A lone histidine, on a loop between a strand and a helix, marks the binding site on this target, a DUF3861 domain-containing protein from Bacteroidota. Acidic residues lie nearby, and the adjoining helices present methionines, lysines and arginines. All structures and binding outcomes described here are model predictions rather than measurements.

Target sequence: MIIKQNMTEKSNKYKIQIQEVELNDGRQSGKSIEFEVENHDDILYLIEQMQNSSRFENKNENTEFIVGLKLFSDVMMRNRNNPLFEEFIPAFRQFMKKLKGK

Starting binder, an 83-residue minibinder: GMFELDDITDPEERKEAQELLDKAEKFRAEKGEELGITDKDMKDFKMFILFQFQTLSPSDAANPEKFDAEKEYKYFRRRYLKQ

Structure prediction before any mutation:
Amino acid sequence: MIIKQNMTEKSNKYKIQIQEVELNDGRQSGKSIEFEVENHDDILYLIEQMQNSSRFENKNENTEFIVGLKLFSDVMMRNRNNPLFEEFIPAFRQFMKKLKGK
Amino acid sequence: GMFELDDITDPEERKEAQELLDKAEKFRAEKGEELGITDKDMKDFKMFILFQFQTLSPSDAANPEKFDAEKEYKYFRRRYLKQ
């Protein structure tokens, strides 16, 4: 049986909002941006696991780290043939190896 | 390659990663002609598998017992290959 439409394989979709709270010049403009991301991983679960591991002293730092890691690495992989990333990926692999403790 | 099996030095992880790659090869043997999977597609797909395995993925894509190669290939093709 041929599927009549190209069914997109499901993955996790998230909304990320960056909201201004307080600026270094004292303004409280309240501006925000929002964008949608797609990721193969359950990022909320990973946040919980990273916070429980206490790899970094601050709970928020653990969240910042794993969210940043997953967003950056997905962009990197989708652009893996760009010279910017091609030269960096070997170092990224070594970083991930050390992070996993292996 | 960018993500290679030889970079995985832990014996248990290397065995798990090899199992994922073996299942990907079996999938290509069974459906590769039907789906038009080229050698380059397969090389990139294997790199994707190792990328997920090495980047702390808790998903079925990194678990040999639950790995569904066809499902993962369709995701990889949509997300990481240009049509």
């Amino acid at each position: 049986m041929i599927i009549k439409q190209n069914m997109t394989e499901k993955s996790n979709k998230y909304k990320i909002q960056i909201q201004e709270v307080e600026l270094n010049d004292g303004r409280q403009s309240g501006k925000s941006i929002e964008f949608e991301v797609e990721n193969h991983d359950d990022i909320l679960y990973l946040i919980e696991q990273m916070q429980n591991s206490s790899r970094f002293e601050n709970k928020n730092e653990n969240t910042e780290f794993i969210v940043g890691l997953k967003l950056f690495s997905d962009v990197m992989m989708r652009n893996r043939n760009n010279p910017l990333f091609e030269e960096f990926i070997p170092a990224f692999r070594q970083f991930m190896k050390k992070l996993k403790g292996k | 390659g960018m993500f290679e099996l030889d970079d995985i030095t832990d014996p248990e992880e290397r065995k798990e990663a090899q199992e994922l790659l073996d299942k990907a090869e079996k999938f290509r043997a069974e459906k590769g002609e039907e789906l038009g999977i080229t050698d380059k597609d397969m090389k990139d797909f294997k790199m994707f598998i190792l990328f997920q395995f090495q980047t702390l993925s808790p998903s079925d894509a990194a678990n040999p017992e639950k790995f569904d190669a066809e499902k993962e290939y369709k995701y990889f093709r949509r997300r990481y290959l240009k049509q």

Each mutant is built on and compared with the baseline, the best design up to that point. Substitutions always refer to the binder.

## Mutant 1: T9Q+Q52N

Binder loop residue Thr9 grazes target Lys97, and Gln52 in helix 2 rests against target His40. When T9Q+Q52N is introduced, the predicted complex is about as tight, and the baseline stays. Gln9 remains marginal and the shorter Asn52 scarcely reaches His40, suggesting that this packing contributes little.

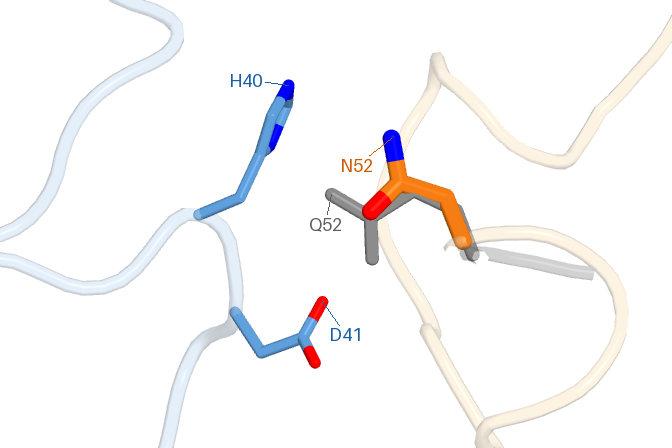
Q52N near target His40 and Asp41, with the old side chain gray, the new one orange and target residues blue. The close-ups each come from a single predicted structure, whose polar contacts are dashed; some don't hold up in repeat predictions, and the text doesn't count them.

## Mutant 2: M2L+A62S

Met2, in the binder's N-terminal loop, lies against target Arg80 and Ile89, while its backbone hydrogen-bonds to Arg93. Loop residue Ala62 has no stable partner. M2L+A62S likely makes the binder neither tighter nor looser, and is not kept. Leu2, similarly hydrophobic, reproduces the methionine's contacts, and Ser62 stays unengaged.

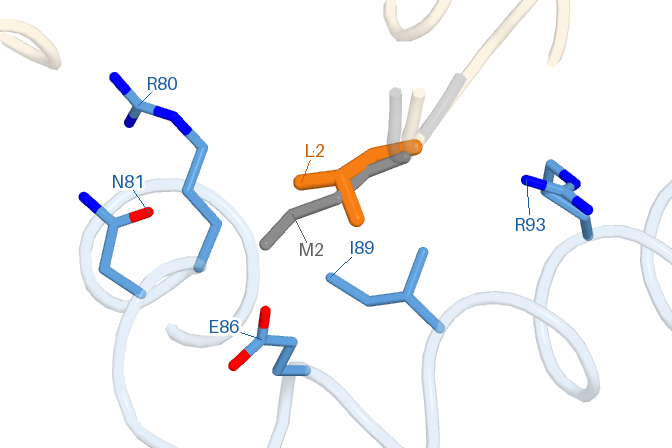
M2L with target Arg80, Ile89 and Arg93.

## Mutant 3: D44Q

Asp44 in binder helix 2 forms a salt bridge with target Arg80. For D44Q, predicted binding is steady, leaving the baseline unchanged. Gln44 hydrogen-bonds to the same arginine, so a neutral polar partner appears sufficient.

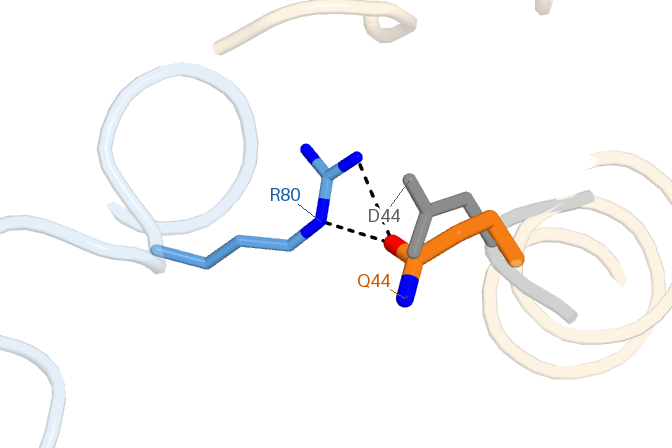
D44Q with target Arg80.

## Mutant 4: F51V+R79S

Phe51 in binder helix 2 covers target Ser73 and Met77. Arg79 in helix 3 forms salt bridges with target Glu38 and Asp74, hydrogen-bonds to the Glu38 backbone and lies against the like-charged Arg78. With F51V+R79S, the modelled complex is far weaker, and the pair is discarded. The binder can no longer be placed reliably. Losing the aromatic ring, the charge pairing or both could be responsible.

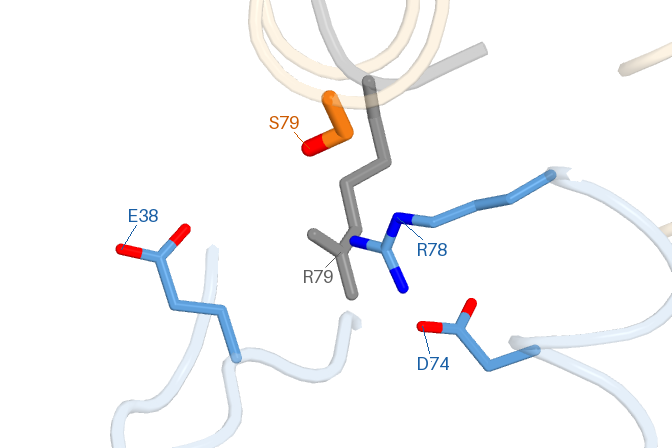
R79S with target Glu38, Asp74 and Arg78.

## Mutant 5: D10S+F53W

Binder loop residue Asp10 makes no lasting contact, and Phe53 in helix 2 hydrogen-bonds to target Lys100 through its backbone. D10S+F53W likely leaves affinity where it was, so the baseline stands. Trp53 keeps the bond and adds packing against Lys100, while Ser10 remains free. Losses elsewhere, including the salt bridge from binder Glu13 to Lys100, may offset the added contact.

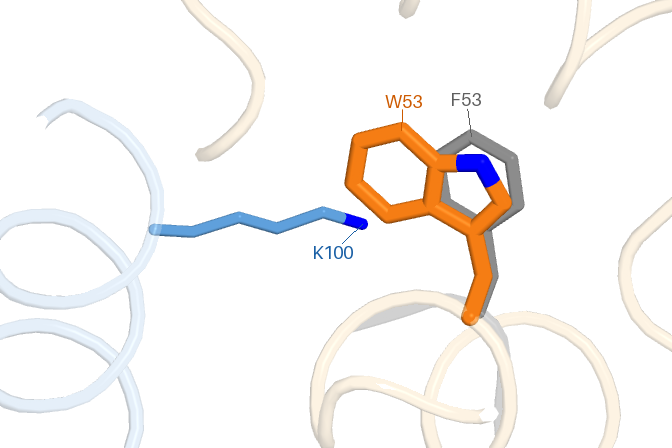
F53W with target Lys100.

## Mutant 6: F3Y+K71M

Phe3 in the binder's N-terminal loop nestles among target Met77, Phe92 and Arg93, and Lys71 in helix 3 brushes target Glu9. For F3Y+K71M, computed binding holds level, and neither substitution is retained. Tyr3 loses Phe92, as does binder Thr55, while Met71 lies along target Met7 through Lys10. These changes may cancel, or may each matter little.

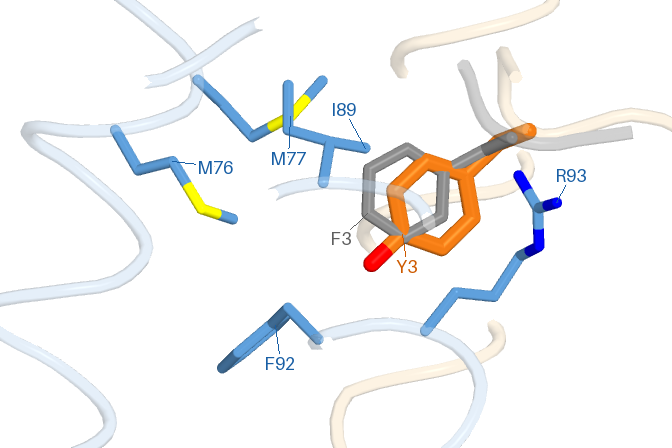
F3Y with target Met77, Phe92 and Arg93.

## Mutant 7: F3Q+D7W

Binder Phe3 is replaced together with Asp7, a residue of the same loop that forms a salt bridge with target Arg93. When F3Q+D7W is introduced, the predicted complex is essentially no different, and the baseline remains. Gln3 disengages, binder Gly1 and Met2 lose contacts, and Trp7 rests on Arg93 without charge pairing. Helix 2 gains contacts meanwhile, and the N-terminal grip seems dispensable.

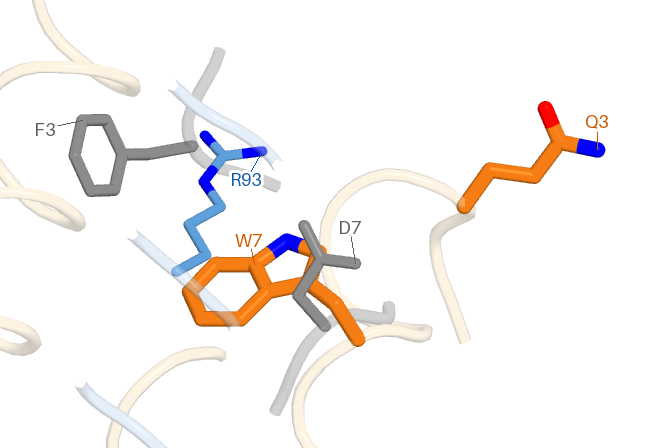
F3Q+D7W with target Arg93, the old binder superposed on the new pose.

## Mutant 8: L56F+P58N

In the loop after binder helix 2, Leu56 touches target Met96 and Lys100, and Pro58 touches target Asp41, Tyr45 and Leu46. L56F+P58N likely makes a tighter binder, and it becomes the baseline.

Phe56 keeps the leucine's partners and also reaches target Met50, Arg55, Ile66, Leu69 and Leu99. Asn58 hydrogen-bonds to Asp41 through its own backbone and to the backbone of target Asp42. The larger ring plausibly fills a mostly hydrophobic pocket while the asparagine secures the neighboring polar loop, though their shares cannot be separated here.

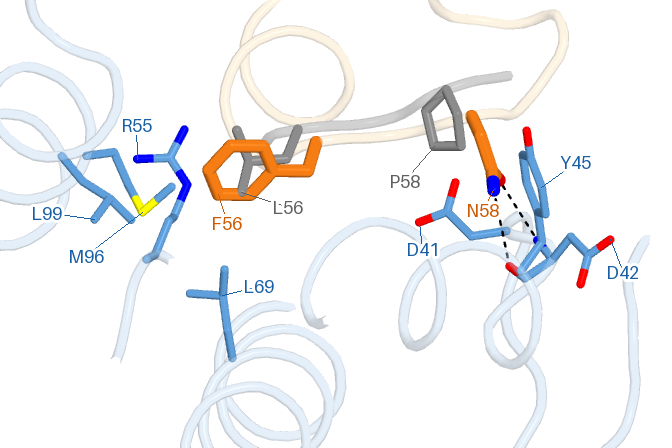
L56F+P58N with target Asp41, Asp42, Arg55, Leu69, Met96 and Leu99.

## Mutant 9: I8A+R79Q

Binder loop residue Ile8 has no consistent target contact, whereas Arg79 bridges target Glu38 and Asp74. For I8A+R79Q, predicted binding is lower, and the pair is dropped. Gln79 hydrogen-bonds to Glu38 but cannot form either salt bridge. The missing charge is the likelier cause, although Ala8, still away from the target, could affect the binder's own fold.

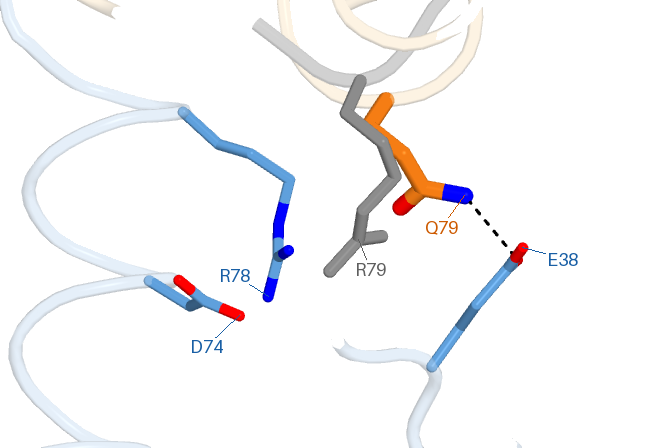
R79Q with target Glu38, Asp74 and Arg78.

## Mutant 10: N58G

Binder Asn58 hydrogen-bonds to target Asp41 and Asp42. When N58G is introduced, the modelled complex is weaker, so asparagine stays. Gly58 only skims target Asp41 and Leu46, and binder Phe56 loses target Met50 and Arg55. This single substitution suggests that Asn58 both contributes bonds and steadies the loop carrying the ring, which flexible glycine would do poorly.

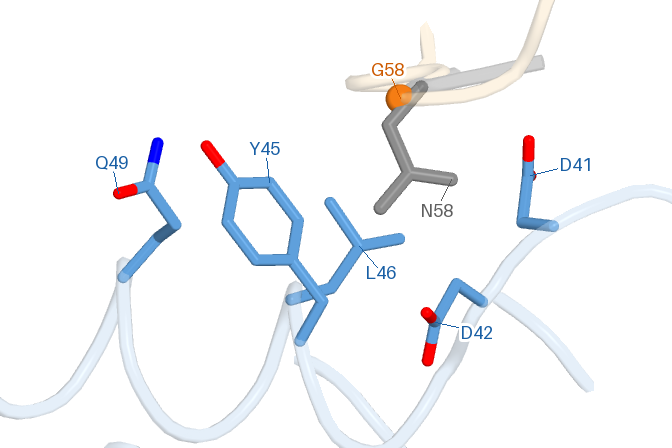
N58G with target Asp41, Asp42 and Leu46.

## Mutant 11: Q54R

Gln54, near the end of binder helix 2, hydrogen-bonds to target Lys100. Q54R likely gives a looser binder and is set aside. Arg54 brings a positive charge close to the lysine, and binder Phe56 again loses target Met50 and Arg55. Repulsion may be unsettling the nearby pocket contacts.

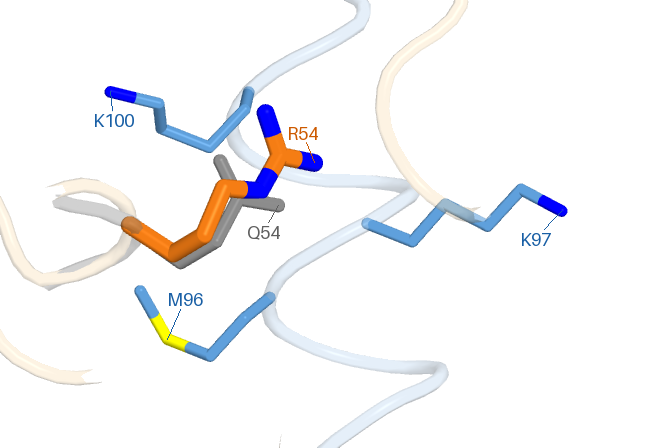
Q54R with target Met96, Lys97 and Lys100.

## Mutant 12: K71I+R78M

In binder helix 3, Lys71 now grazes target Lys10, and Arg78 forms a salt bridge with target Glu38. For K71I+R78M, expected binding is about the same, and the baseline holds. Ile71 leans on target Lys10, which also pairs with binder Glu72, and Met78 meets target Met7. The lost salt bridge appears either minor or replaceable by these contacts.

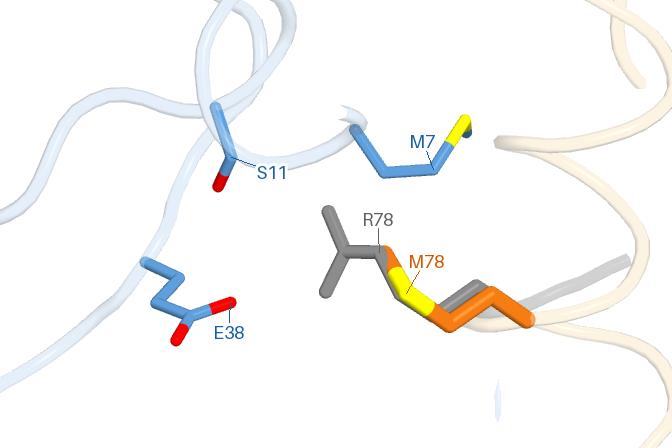
R78M with target Met7, Ser11 and Glu38.

## Mutant 13: Q54E+R78K

Binder Gln54 bonds to target Lys100, and binder Arg78 pairs with target Glu38. With Q54E+R78K, the predicted complex is weaker, and neither is kept. Despite its opposite charge, Glu54 forms no salt bridge with Lys100 and only skirts it, along with target Arg93 and Met96. Lys78 finds no stable partner. Since mutant 12 tolerates losing Arg78, a poorly paired charge at position 54 is the more probable, though unproven, cause.

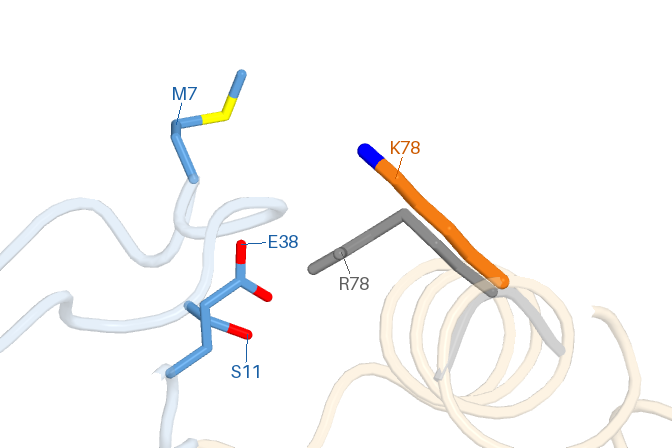
R78K with target Met7, Ser11 and Glu38.

## Mutant 14: Q54L

Binder Gln54, with its hydrogen bond to target Lys100, is again replaced alone. Q54L likely yields a tighter binder and is adopted as the baseline. Leu54 lies against target Arg93 and Met96. Taken with the arginine and glutamate variants, this suggests that the position suits nonpolar packing better than a charged or polar group, even with basic residues around it.

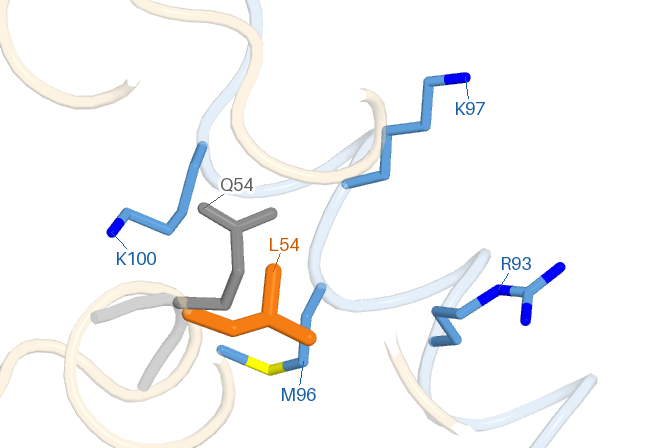
Q54L with target Arg93, Met96 and Lys100.

## Mutant 15: N58A+R79N

Binder Asn58 engages target Asp41, Asp42 and Leu46, while Arg79 pairs with target Glu38 and Asp74. For N58A+R79N, computed binding is much lower, and the pair is rejected. Ala58 keeps the backbone bond to Asp41 and touches target Tyr45 and Leu46, but loses Asp42. Asn79 hardly reaches target Glu38 or Arg78. Two polar anchors are eroded together, and both may contribute to the large drop.

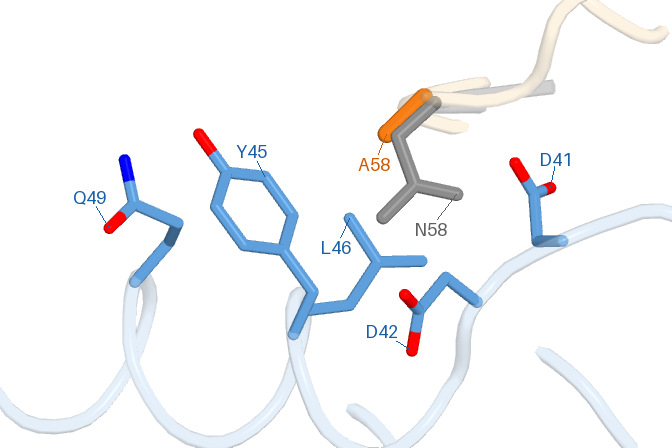
N58A with target Asp41, Asp42, Tyr45 and Leu46.

## Mutant 16: M2P+M47S

Binder Met2 contacts target Arg80, Ile89 and Arg93, and Met47 in helix 2 rests on target Met77 and Arg80. When M2P+M47S is introduced, the predicted complex is tighter, and this becomes the baseline. Pro2 preserves the methionine's contacts, while Ser47 only brushes Met77. The contacts do not explain the gain. A stiffer N-terminus or relief of crowding is conceivable.

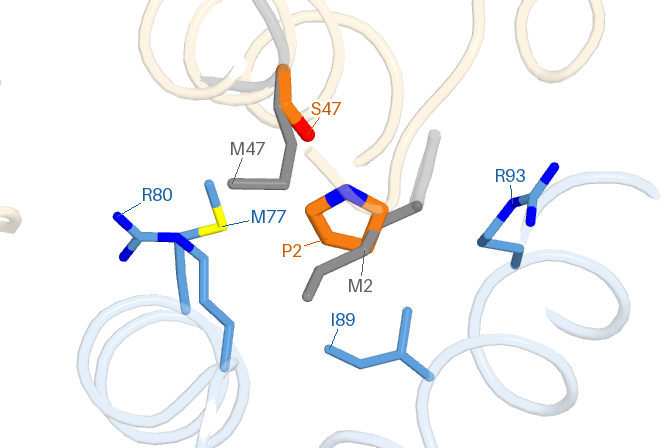
M2P+M47S with target Met77, Arg80, Ile89 and Arg93.

## Mutant 17: F3A+E72T

Binder Phe3 now touches target Met77, Ile89, Phe92 and Arg93, and Glu72 in helix 3 hydrogen-bonds to target His40. F3A+E72T likely makes little difference to affinity and is not carried forward. Ala3 scarcely meets Arg93, Thr72 disengages, and binder Pro2 shifts from Ile89 toward Met77. Neither original side chain appears essential.

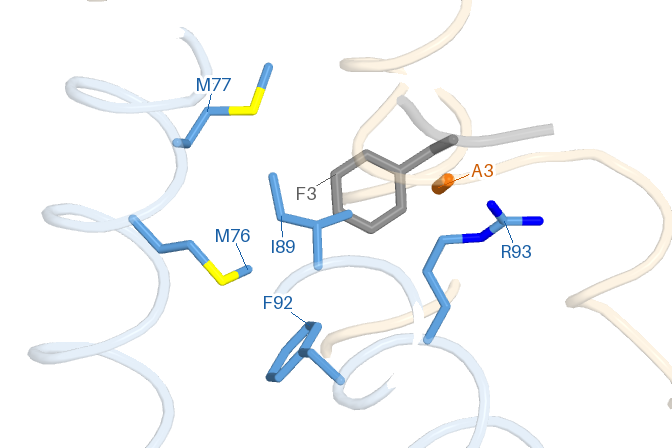
F3A with target Met77, Ile89, Phe92 and Arg93.

## The resulting design

The best design is mutant 16, which carries M2P+M47S+Q54L+L56F+P58N. It is predicted to bind far better than the starting binder, with a confidently modelled interface.

Final sequence: GPFELDDITDPEERKEAQELLDKAEKFRAEKGEELGITDKDMKDFKSFILFQFLTFSNSDAANPEKFDAEKEYKYFRRRYLKQ

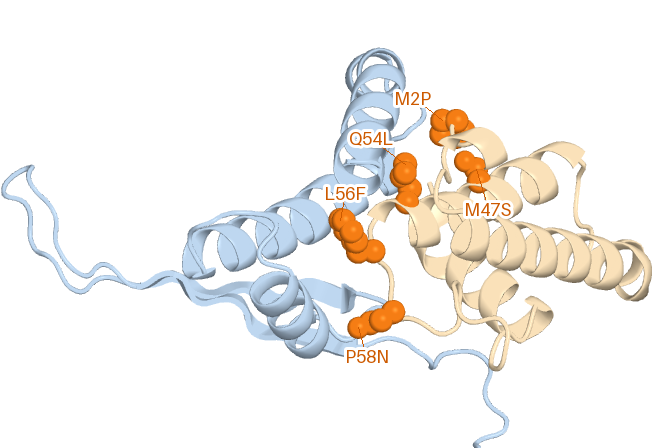
The final complex, with the target pale blue, the binder pale orange and side chains that differ from the start as orange spheres.

## What the target wants

The predictions favor an interface centered on the end of binder helix 2 and the following loop. They favor leucine at 54 against target Met96, phenylalanine at 56 in the pocket lined by target Met50, Ile66, Leu69, Met96 and Leu99, and asparagine at 58 bonding to target Asp41 and Asp42. Arginine at 79, facing target Glu38 and Asp74, appears to be a second anchor, although it is only ever replaced alongside another residue. Phe51 over target Met77 is prudent to keep, on thinner evidence, and Pro2 and Ser47 are favored as a pair.

Binder positions 3, 7, 44, 52, 53, 71 and 72 seem permissive, and added contacts there bring no evident gain in predicted affinity. The changes to avoid are a charge at 54, glycine at 58 and a shorter, neutral side chain at 79.